The target was an HTH marR-type domain-containing protein from Lentisphaerota: MAAASKKQTQWLKECFSAWKQTDVAYSRLAHSRNLSLNMVWTFECLSEHPEGVEPAVLADEANLLRQTMTVVLNDLEEQRLVIREFHPTDRRKKMIKLTDKGQQVCREILDTIAQCELEALSELSEEDQRMLFQLTSRFWNGLVSKLLASANGSDK

The starting design was an 87-residue minibinder: SDSDADSDSGTGTPPERRARRLVRELRLQKMQLQHLRMAAEAGASPEQLLRLMAAQNALIQEYHDGELSFLETRRRMSQLVDAVIDN

In silico complex, binder last:
Amino acid sequence: MAAASKKQTQWLKECFSAWKQTDVAYSRLAHSRNLSLNMVWTFECLSEHPEGVEPAVLADEANLLRQTMTVVLNDLEEQRLVIREFHPTDRRKKMIKLTDKGQQVCREILDTIAQCELEALSELSEEDQRMLFQLTSRFWNGLVSKLLASANGSDK
Amino acid sequence: SDSDADSDSGTGTPPERRARRLVRELRLQKMQLQHLRMAAEAGASPEQLLRLMAAQNALIQEYHDGELSFLETRRRMSQLVDAVIDN
Repeated sequence: MAAASKKQTQWLKECFSAWKQTDVAYSRLAHSRNLSLNMVWTFECLSEHPEGVEPAVLADEANLLRQTMTVVLNDLEEQRLVIREFHPTDRRKKMIKLTDKGQQVCREILDTIAQCELEALSELSEEDQRMLFQLTSRFWNGLVSKLLASANGSDK
Repeated sequence: SDSDADSDSGTGTPPERRARRLVRELRLQKMQLQHLRMAAEAGASPEQLLRLMAAQNALIQEYHDGELSFLETRRRMSQLVDAVIDN
């Protein structure tokens, strides 16, 4: 690969660095409210289930392992941000709900995140916003496919 | 229920709803990359990873087309990677 490939490699490194930095930034925002990022994504799921939700469903929706969700829920319950109630028609099932305090904390941090995301998008033109999903989708899917094809040995 | 069907189309002006959808689509892409990483670390073959990616792309397309809610899309994507990791 020539000198142009070196420049493209630098741009890719900068893109991946920026990606990692967003994760750090989300985590720092959560920490500033005495929350982990896992708790924030759990809040997002719980806010869509005012009637309550089973822990297994919650783990799937929040994209967390079952054992990780158990730890998150124990901490949230210790902070009095969630409660566990029996399912109204199946007493073997436990349902997780936000407390009143939990709803207040959840709304504040999710609204702050949404506002930051909207402000970041507003720096892009409407056309660039439309293209953003398409371009990232094409790049990530293409990269993954090429990496996996190379690992799979297409010469087999 | 309404929460399953309209989590993207809930409150807000049309530009705000469009922006929310875009952010959520980008988060689904990120989640997919994390799932491929997790499955690879669990020993999934390249063939298994390509199948996982294809299946999750179909779910993201259904979300884009308005056929699935955001949380249902995430749930199904998680179930797909769980099946690969657990087996």

The binder's second helix ran across a largely hydrophobic target surface that included Trp19, Leu121, Phe133 and Trp140, with acidic Asp23 and Glu44 nearby. Its third helix met the target's Val144 and Leu148, and its fourth faced Asp60, Glu61 and the loop that follows them. Every structure and outcome here was a computational prediction, and none was measured at the bench. All changes were made in the binder.

## Variant 1

Arginine 18 to lysine, leucine 33 to isoleucine and glutamate 47 to aspartate left a binder predicted to be about as good as the start, which remained the current lead. Lys18 kept the salt bridge to target Glu126, and Ile33 still rested on target Trp140, as suits such conservative changes. Asp47 added a hydrogen bond to target Asn152, without evident benefit.

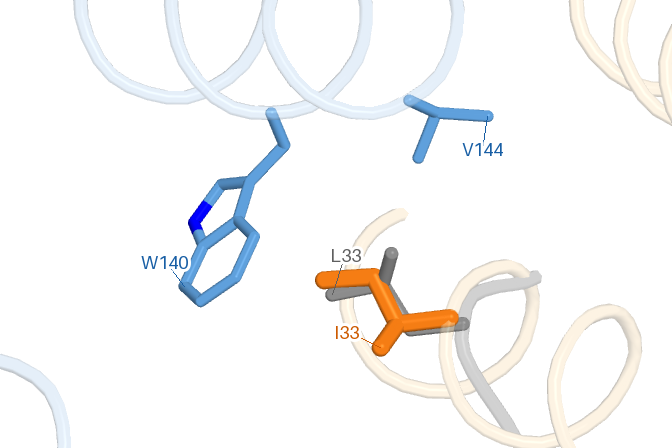
Leucine 33 to isoleucine beside target Trp140 and Val144, with the old side chain gray, the new one orange and target residues blue. Only one of the repeated predictions is pictured each time, with dashes for its possible hydrogen bonds; the text follows the consensus of the predictions, so the two can differ.

## Variant 2

When arginine 18 to methionine and arginine 24 to isoleucine were made, predicted recognition deteriorated sharply. Arg18 had paired with target Glu126, while Arg24 had only grazed target Glu44. No reliable complex emerged to inspect, but removing positive charge beside acidic residues was a plausible cause.

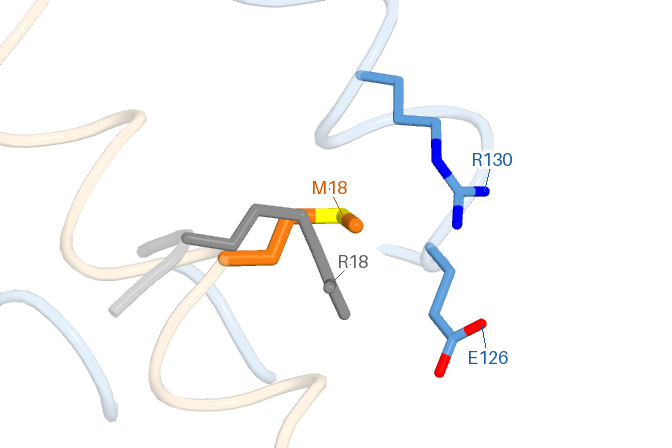
Arginine 18 to methionine near target Glu126 and Arg130.

## Variant 3

Arginine 27 to tryptophan and leucine 50 to isoleucine were predicted to reduce affinity greatly, and the binder could not be placed with confidence. Arg27 had lain against target Trp41 while pairing with Glu44, and tryptophan cannot supply that charge. Leu50 had covered target Ser145 and Leu148, so its change may also have mattered.

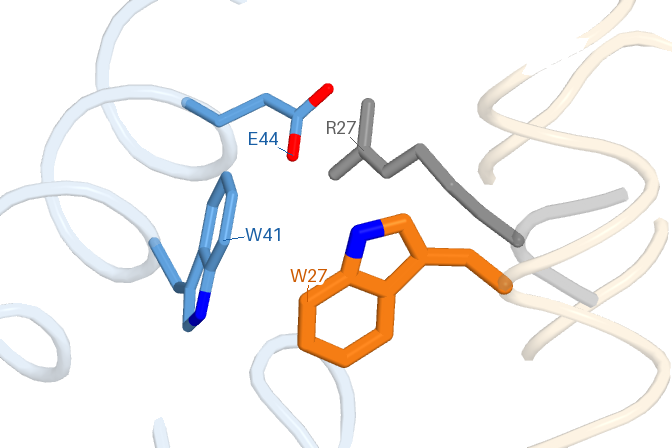
Arginine 27 to tryptophan near target Trp41 and Glu44.

## Variant 4

Serine 45 to threonine and serine 78 to phenylalanine gave a stronger predicted binder, which became the current lead. Ser78 had hydrogen-bonded to the backbone of target Asp60, whereas Phe78 reached the target loop at Asn63, Leu64 and Leu65. An aromatic ring suits those leucines and was the likelier contributor, since position 45 made no lasting contact before or after.

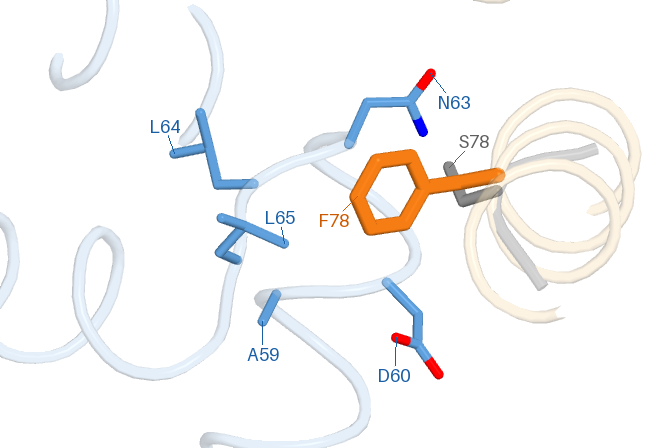
Serine 78 to phenylalanine beside target Asp60, Asn63, Leu64 and Leu65.

## Variant 5

With leucine 22 to methionine and phenylalanine 78 to leucine, modelled recognition fell steeply, leaving no dependable binding geometry. Leu22 had nestled among target Leu121, Gln129 and Phe133, and Phe78 had covered the target loop. Both replacements were hydrophobic, so shape may have mattered at either site.

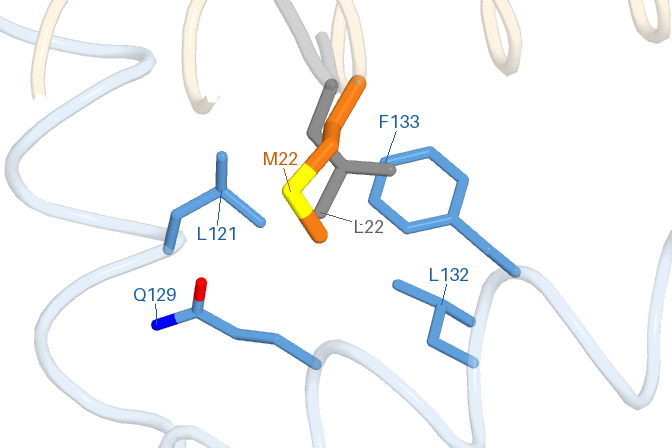
Leucine 22 to methionine among target Leu121, Gln129, Leu132 and Phe133.

## Variant 6

Arginine 20 to tyrosine, leucine 26 to phenylalanine and arginine 74 to lysine lowered predicted affinity relative to the current lead. Tyr20 gave up the arginine's contact with target Leu118. Phe26 kept target Thr136 but lost Leu132, and binder Gln29 lost its hydrogen bond to Thr136, perhaps crowded by the ring. Lys74 reproduced the arginine's bonds to target Glu44, Glu61 and Asn63, making it the least likely cause.

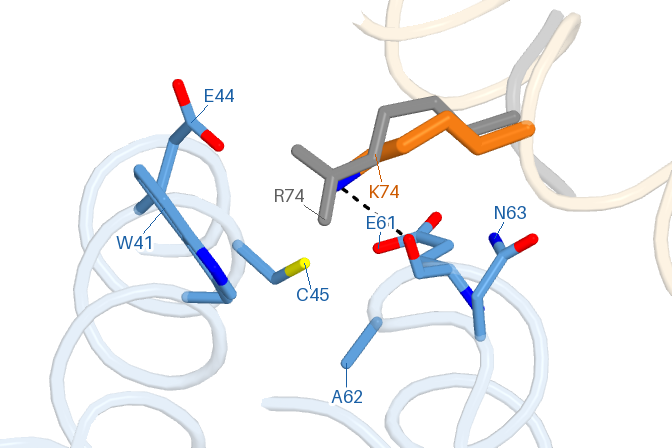
Arginine 74 to lysine near target Glu44, Glu61 and Asn63.

## Variant 7

Lysine 30 to arginine, arginine 74 to asparagine and phenylalanine 78 to tyrosine left the binder weaker in prediction. Arg30 retained target Trp19 and Asp23 but lost the hydrogen bond to Thr22. Short, neutral Asn74 still bonded to the backbone of target Glu61 but gave up Glu44 and Asn63. Tyr78 kept the loop contacts, so the polar losses seemed the better explanation.

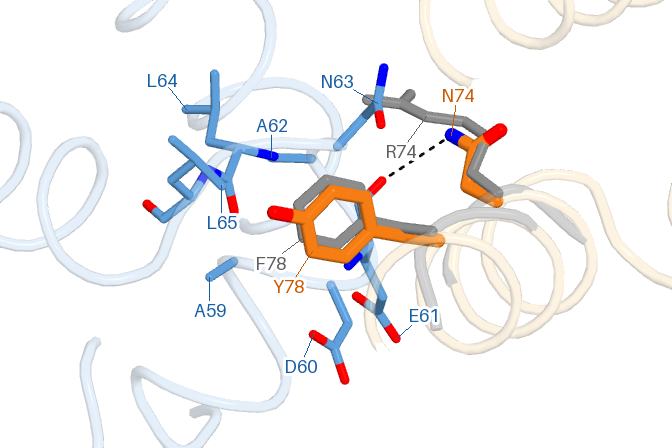
Phenylalanine 78 to tyrosine and arginine 74 to asparagine along target Ala59 to Leu65.

## Variant 8

Once glutamate 25 to glycine, glutamate 67 to lysine and glutamine 79 to arginine were made, predicted recognition improved, and this became the current lead. Arg79 turned a hydrogen bond with target Asp60 into a salt bridge, and binder Asn57 gained a hydrogen bond to target Asn141. Gly25 largely withdrew from target Phe133, and position 67 stayed out of contact. All three changes made the binder more positive, which may have suited the site's acidic residues.

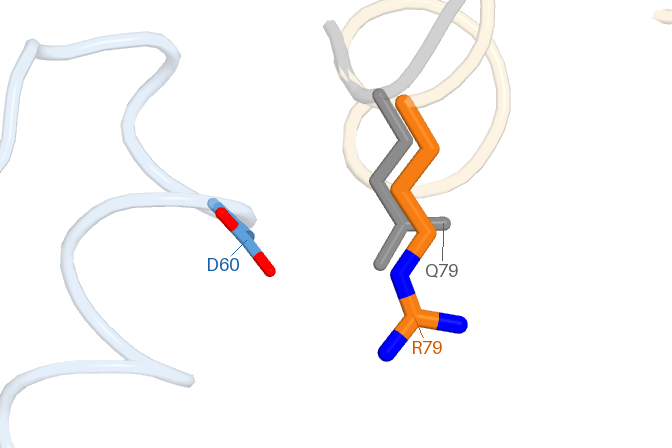
Glutamine 79 to arginine beside target Asp60.

## Variant 9

Arginine 24 to histidine, lysine 30 to alanine and phenylalanine 78 to lysine were predicted to cut affinity severely. His24 lost the salt bridge that Arg24 now made with target Glu44, and Ala30 was too short for target Trp19, Thr22 or Asp23. Lys78 left the loop and paired with target Asp60, which apparently could not compensate.

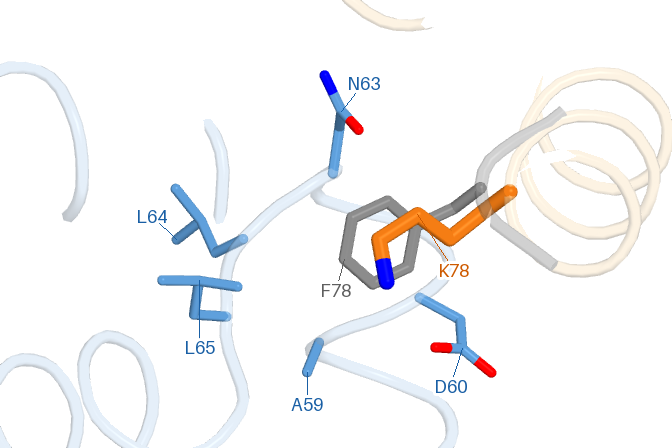
Phenylalanine 78 to lysine near target Asp60, Asn63, Leu64 and Leu65.

## Variant 10

Alanine 19 to valine, arginine 24 to aspartate and phenylalanine 70 to tryptophan produced a much weaker predicted binder. Val19 made fuller contact with target Leu118 and Leu121, and position 70 remained marginal. The likeliest fault was Asp24, which replaced the partner of target Glu44 with a like charge.

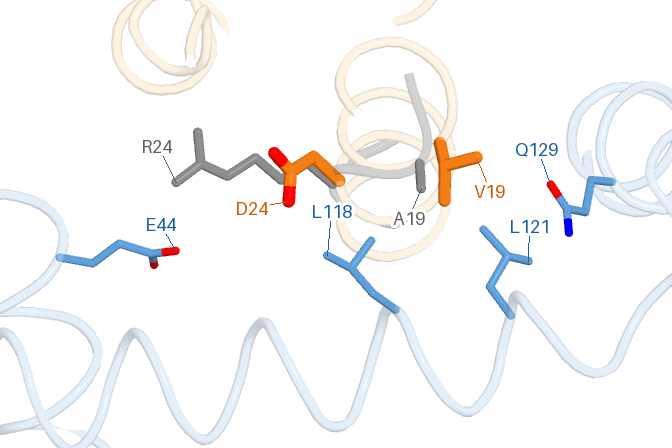
Alanine 19 to valine and arginine 24 to aspartate, with target Glu44, Leu118 and Leu121.

## Variant 11

With glutamine 32 to asparagine, proline 46 to asparagine and arginine 74 to lysine, computed recognition improved, making this the current lead. Pro46 had simply rested on target Asn152, whereas Asn46 hydrogen-bonded to it and also reached Leu148. That probably helped most, since position 32 still only brushed target Asn141 and Lys74 again preserved the arginine's bonds.

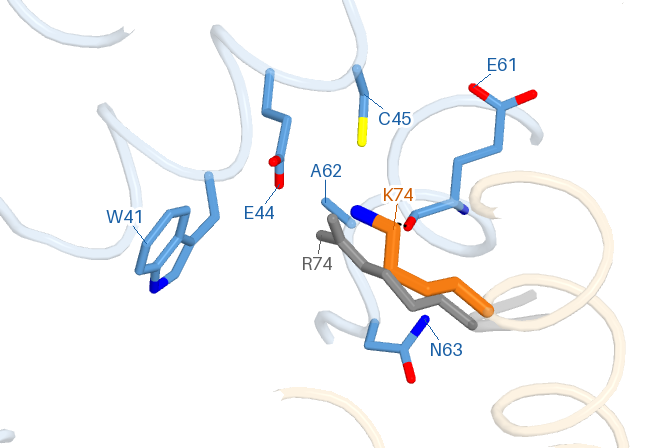
Arginine 74 to lysine among target Trp41, Glu44, Glu61 and Asn63.

## Variant 12

Histidine 64 to methionine, phenylalanine 78 to serine and arginine 79 to glutamine were predicted roughly to preserve affinity, and the current lead stood. Met64 took over the contact with target Phe133. Ser78 traded the loop for the backbone of target Asp60, a residue that position 79 now scarcely reached in either form. The ring at 78 thus looked dispensable here, although Met64 could have masked a loss.

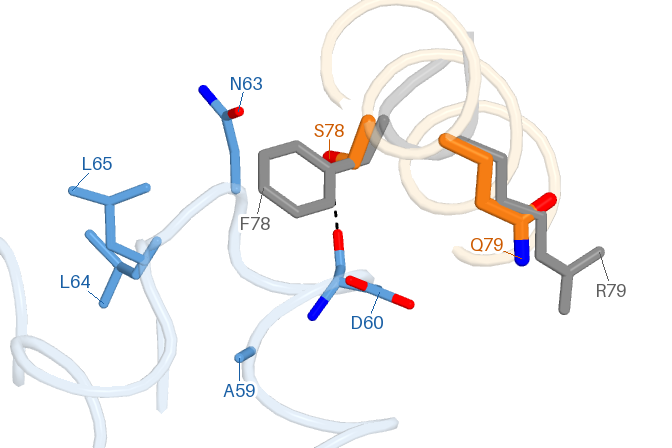
Phenylalanine 78 to serine and arginine 79 to glutamine near target Asp60 and the Asn63 to Leu65 loop.

## Variant 13

Glycine 25 to glutamine and arginine 75 to tyrosine left a weaker modelled binder. Gln25 restored contact with target Phe133. Tyr75 lay against target Asp60 and Glu61 but lacked the arginine's salt bridge to Glu61. The contacts did not settle which change was responsible.

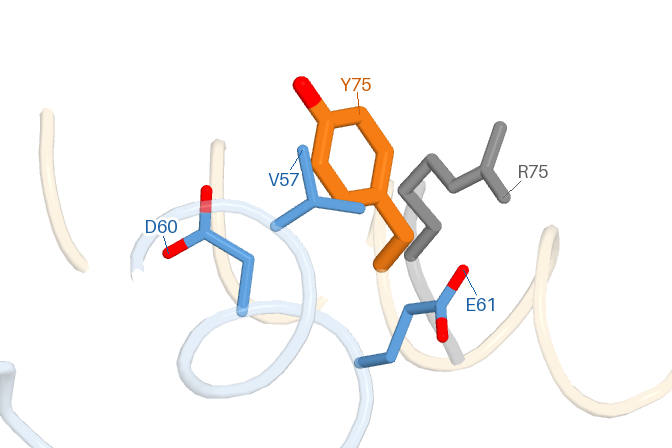
Arginine 75 to tyrosine near target Val57, Asp60 and Glu61.

## Variant 14

When leucine 22 to tyrosine, leucine 26 to isoleucine and asparagine 46 to serine were made, predicted recognition dropped drastically. Tyr22 left target Leu121 and Phe133 for Gln129 and Arg130, suggesting that it was too large or polar for the leucine's place. Ile26 exchanged target Thr136 for Phe133, and Ser46 kept only the hydrogen bond to target Asn152.

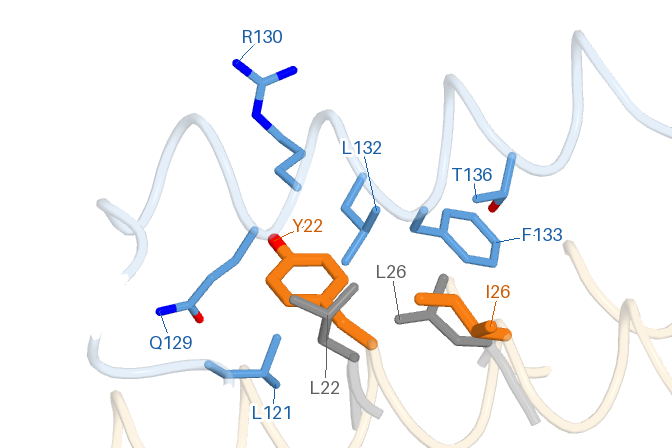
Leucine 22 to tyrosine and leucine 26 to isoleucine, with target Leu121, Gln129, Arg130, Leu132, Phe133 and Thr136.

## Variant 15

Lysine 30 to tyrosine and phenylalanine 70 to histidine were predicted to reduce affinity against the current lead. Tyr30 still met target Trp19, but offered Asp23 only a neutral hydrogen bond and lost Thr22. Position 70 stayed peripheral, so the lysine's combination of chain and charged tip was probably missed.

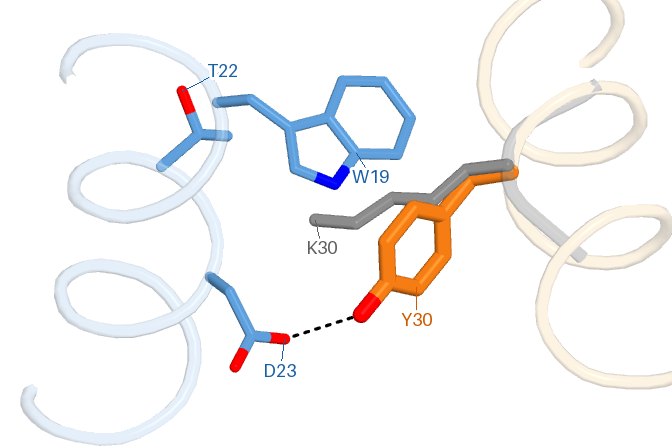
Lysine 30 to tyrosine beside target Trp19, Thr22 and Asp23.

## Variant 16

Alanine 19 to threonine, arginine 24 to lysine and leucine 36 to threonine made the binder weaker in prediction. Thr19 gained contact with target Leu118 and Leu121, but Thr36 no longer reached target Val144. Lys24 lost the salt bridge to target Glu44 despite its charge, hinting that arginine's reach mattered.

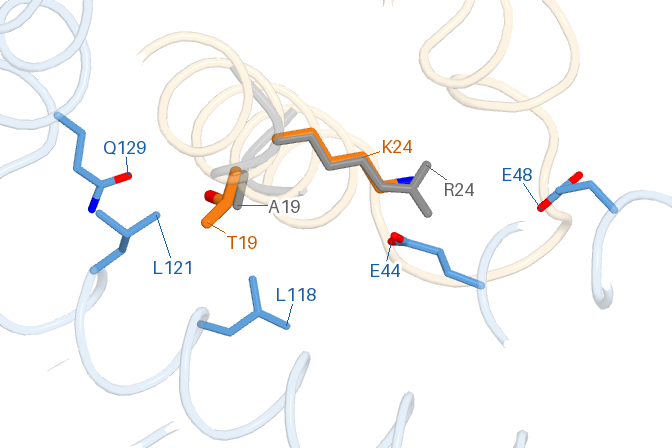
Alanine 19 to threonine and arginine 24 to lysine, with target Glu44, Leu118 and Leu121.

## Variant 17

With leucine 26 to isoleucine and arginine 75 to leucine, predicted recognition continued essentially unaltered, and neither was kept. Ile26 held target Leu132 and Thr136 and added Phe133, while Leu75 exchanged the salt bridge with target Glu61 for contact with Asp60. This tolerance shifted suspicion toward Tyr22 in variant 14 and Gln25 in variant 13.

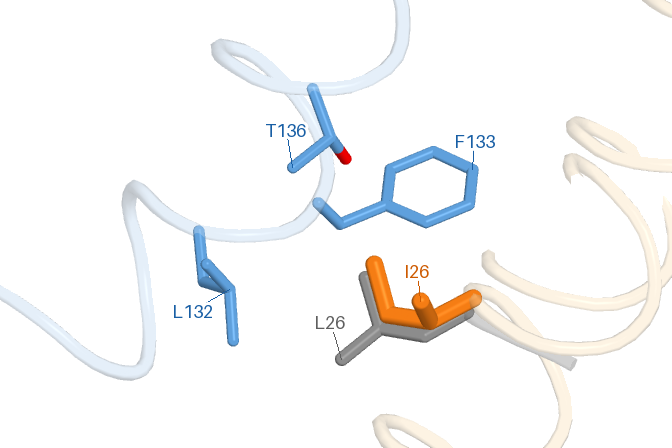
Leucine 26 to isoleucine against target Leu132, Phe133 and Thr136.

## Variant 18

Glycine 25 to methionine and histidine 64 to arginine reduced computed affinity. Both new side chains lay against target Phe133, which His64 had already contacted, and binder Arg24 lost its salt bridge to target Glu44. Crowding around Phe133 may have shifted the helix, though the contacts did not establish this.

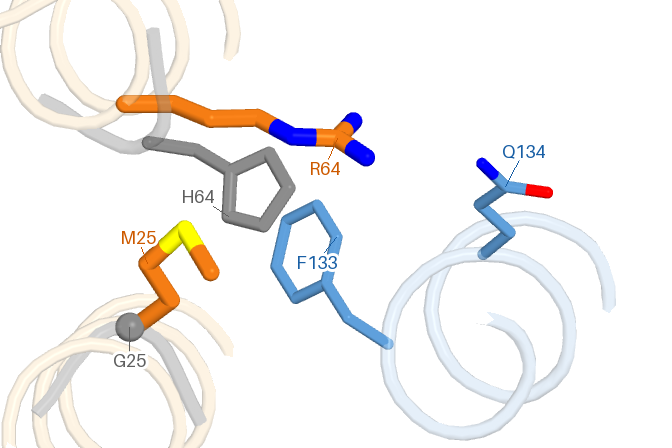
Histidine 64 to arginine and glycine 25 to methionine near target Phe133 and Gln134.

## The final design

Variant 11 was the best overall, with a confidently modelled interface and far better predicted binding than the start. It carried Thr45 and Phe78 from variant 4, Gly25, Lys67 and Arg79 from variant 8, and its own Asn32, Asn46 and Lys74.

Its sequence was: SDSDADSDSGTGTPPERRARRLVRGLRLQKMNLQHLRMAAEAGATNEQLLRLMAAQNALIQEYHDGKLSFLETKRRMFRLVDAVIDN

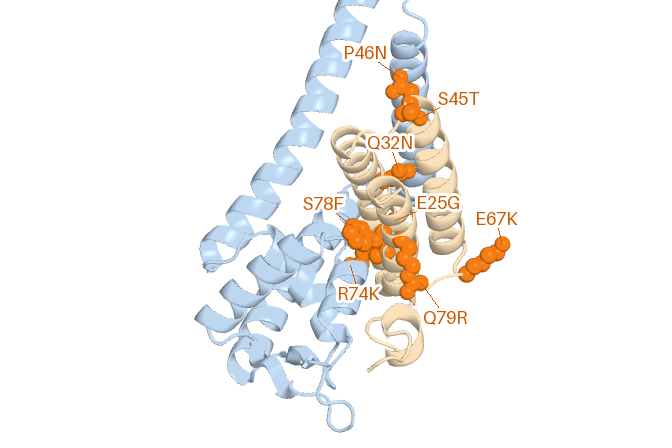
The final complex, with the target pale blue, the binder pale orange and side chains that differ from the start as orange spheres.

Because changes always came in groups, the preferences at single positions remained inferences. The predictions favored compact aliphatic side chains on the target's hydrophobic face: leucine at binder position 22, leucine or isoleucine at 26 and 33, and leucine at 36. Binder Gln29 and Asn46 supplied hydrogen bonds to target Thr136 and Asn152.

They also favored long, positive side chains facing the target's acids: binder Lys30 for Asp23, and Arg24, Arg27 and lysine or arginine at 74 for Glu44. Charge at 75 and 79 seemed less important. Phenylalanine at 78 suited the target's Leu64 and Leu65, though serine was tolerated in one combination.

Weaker predictions accompanied every replacement of binder Leu22, Arg24 or Lys30, aromatic rings at 26 or 27, loss of charge at 74, leucine or lysine at 78, and long side chains in place of Gly25, so these were the changes to avoid.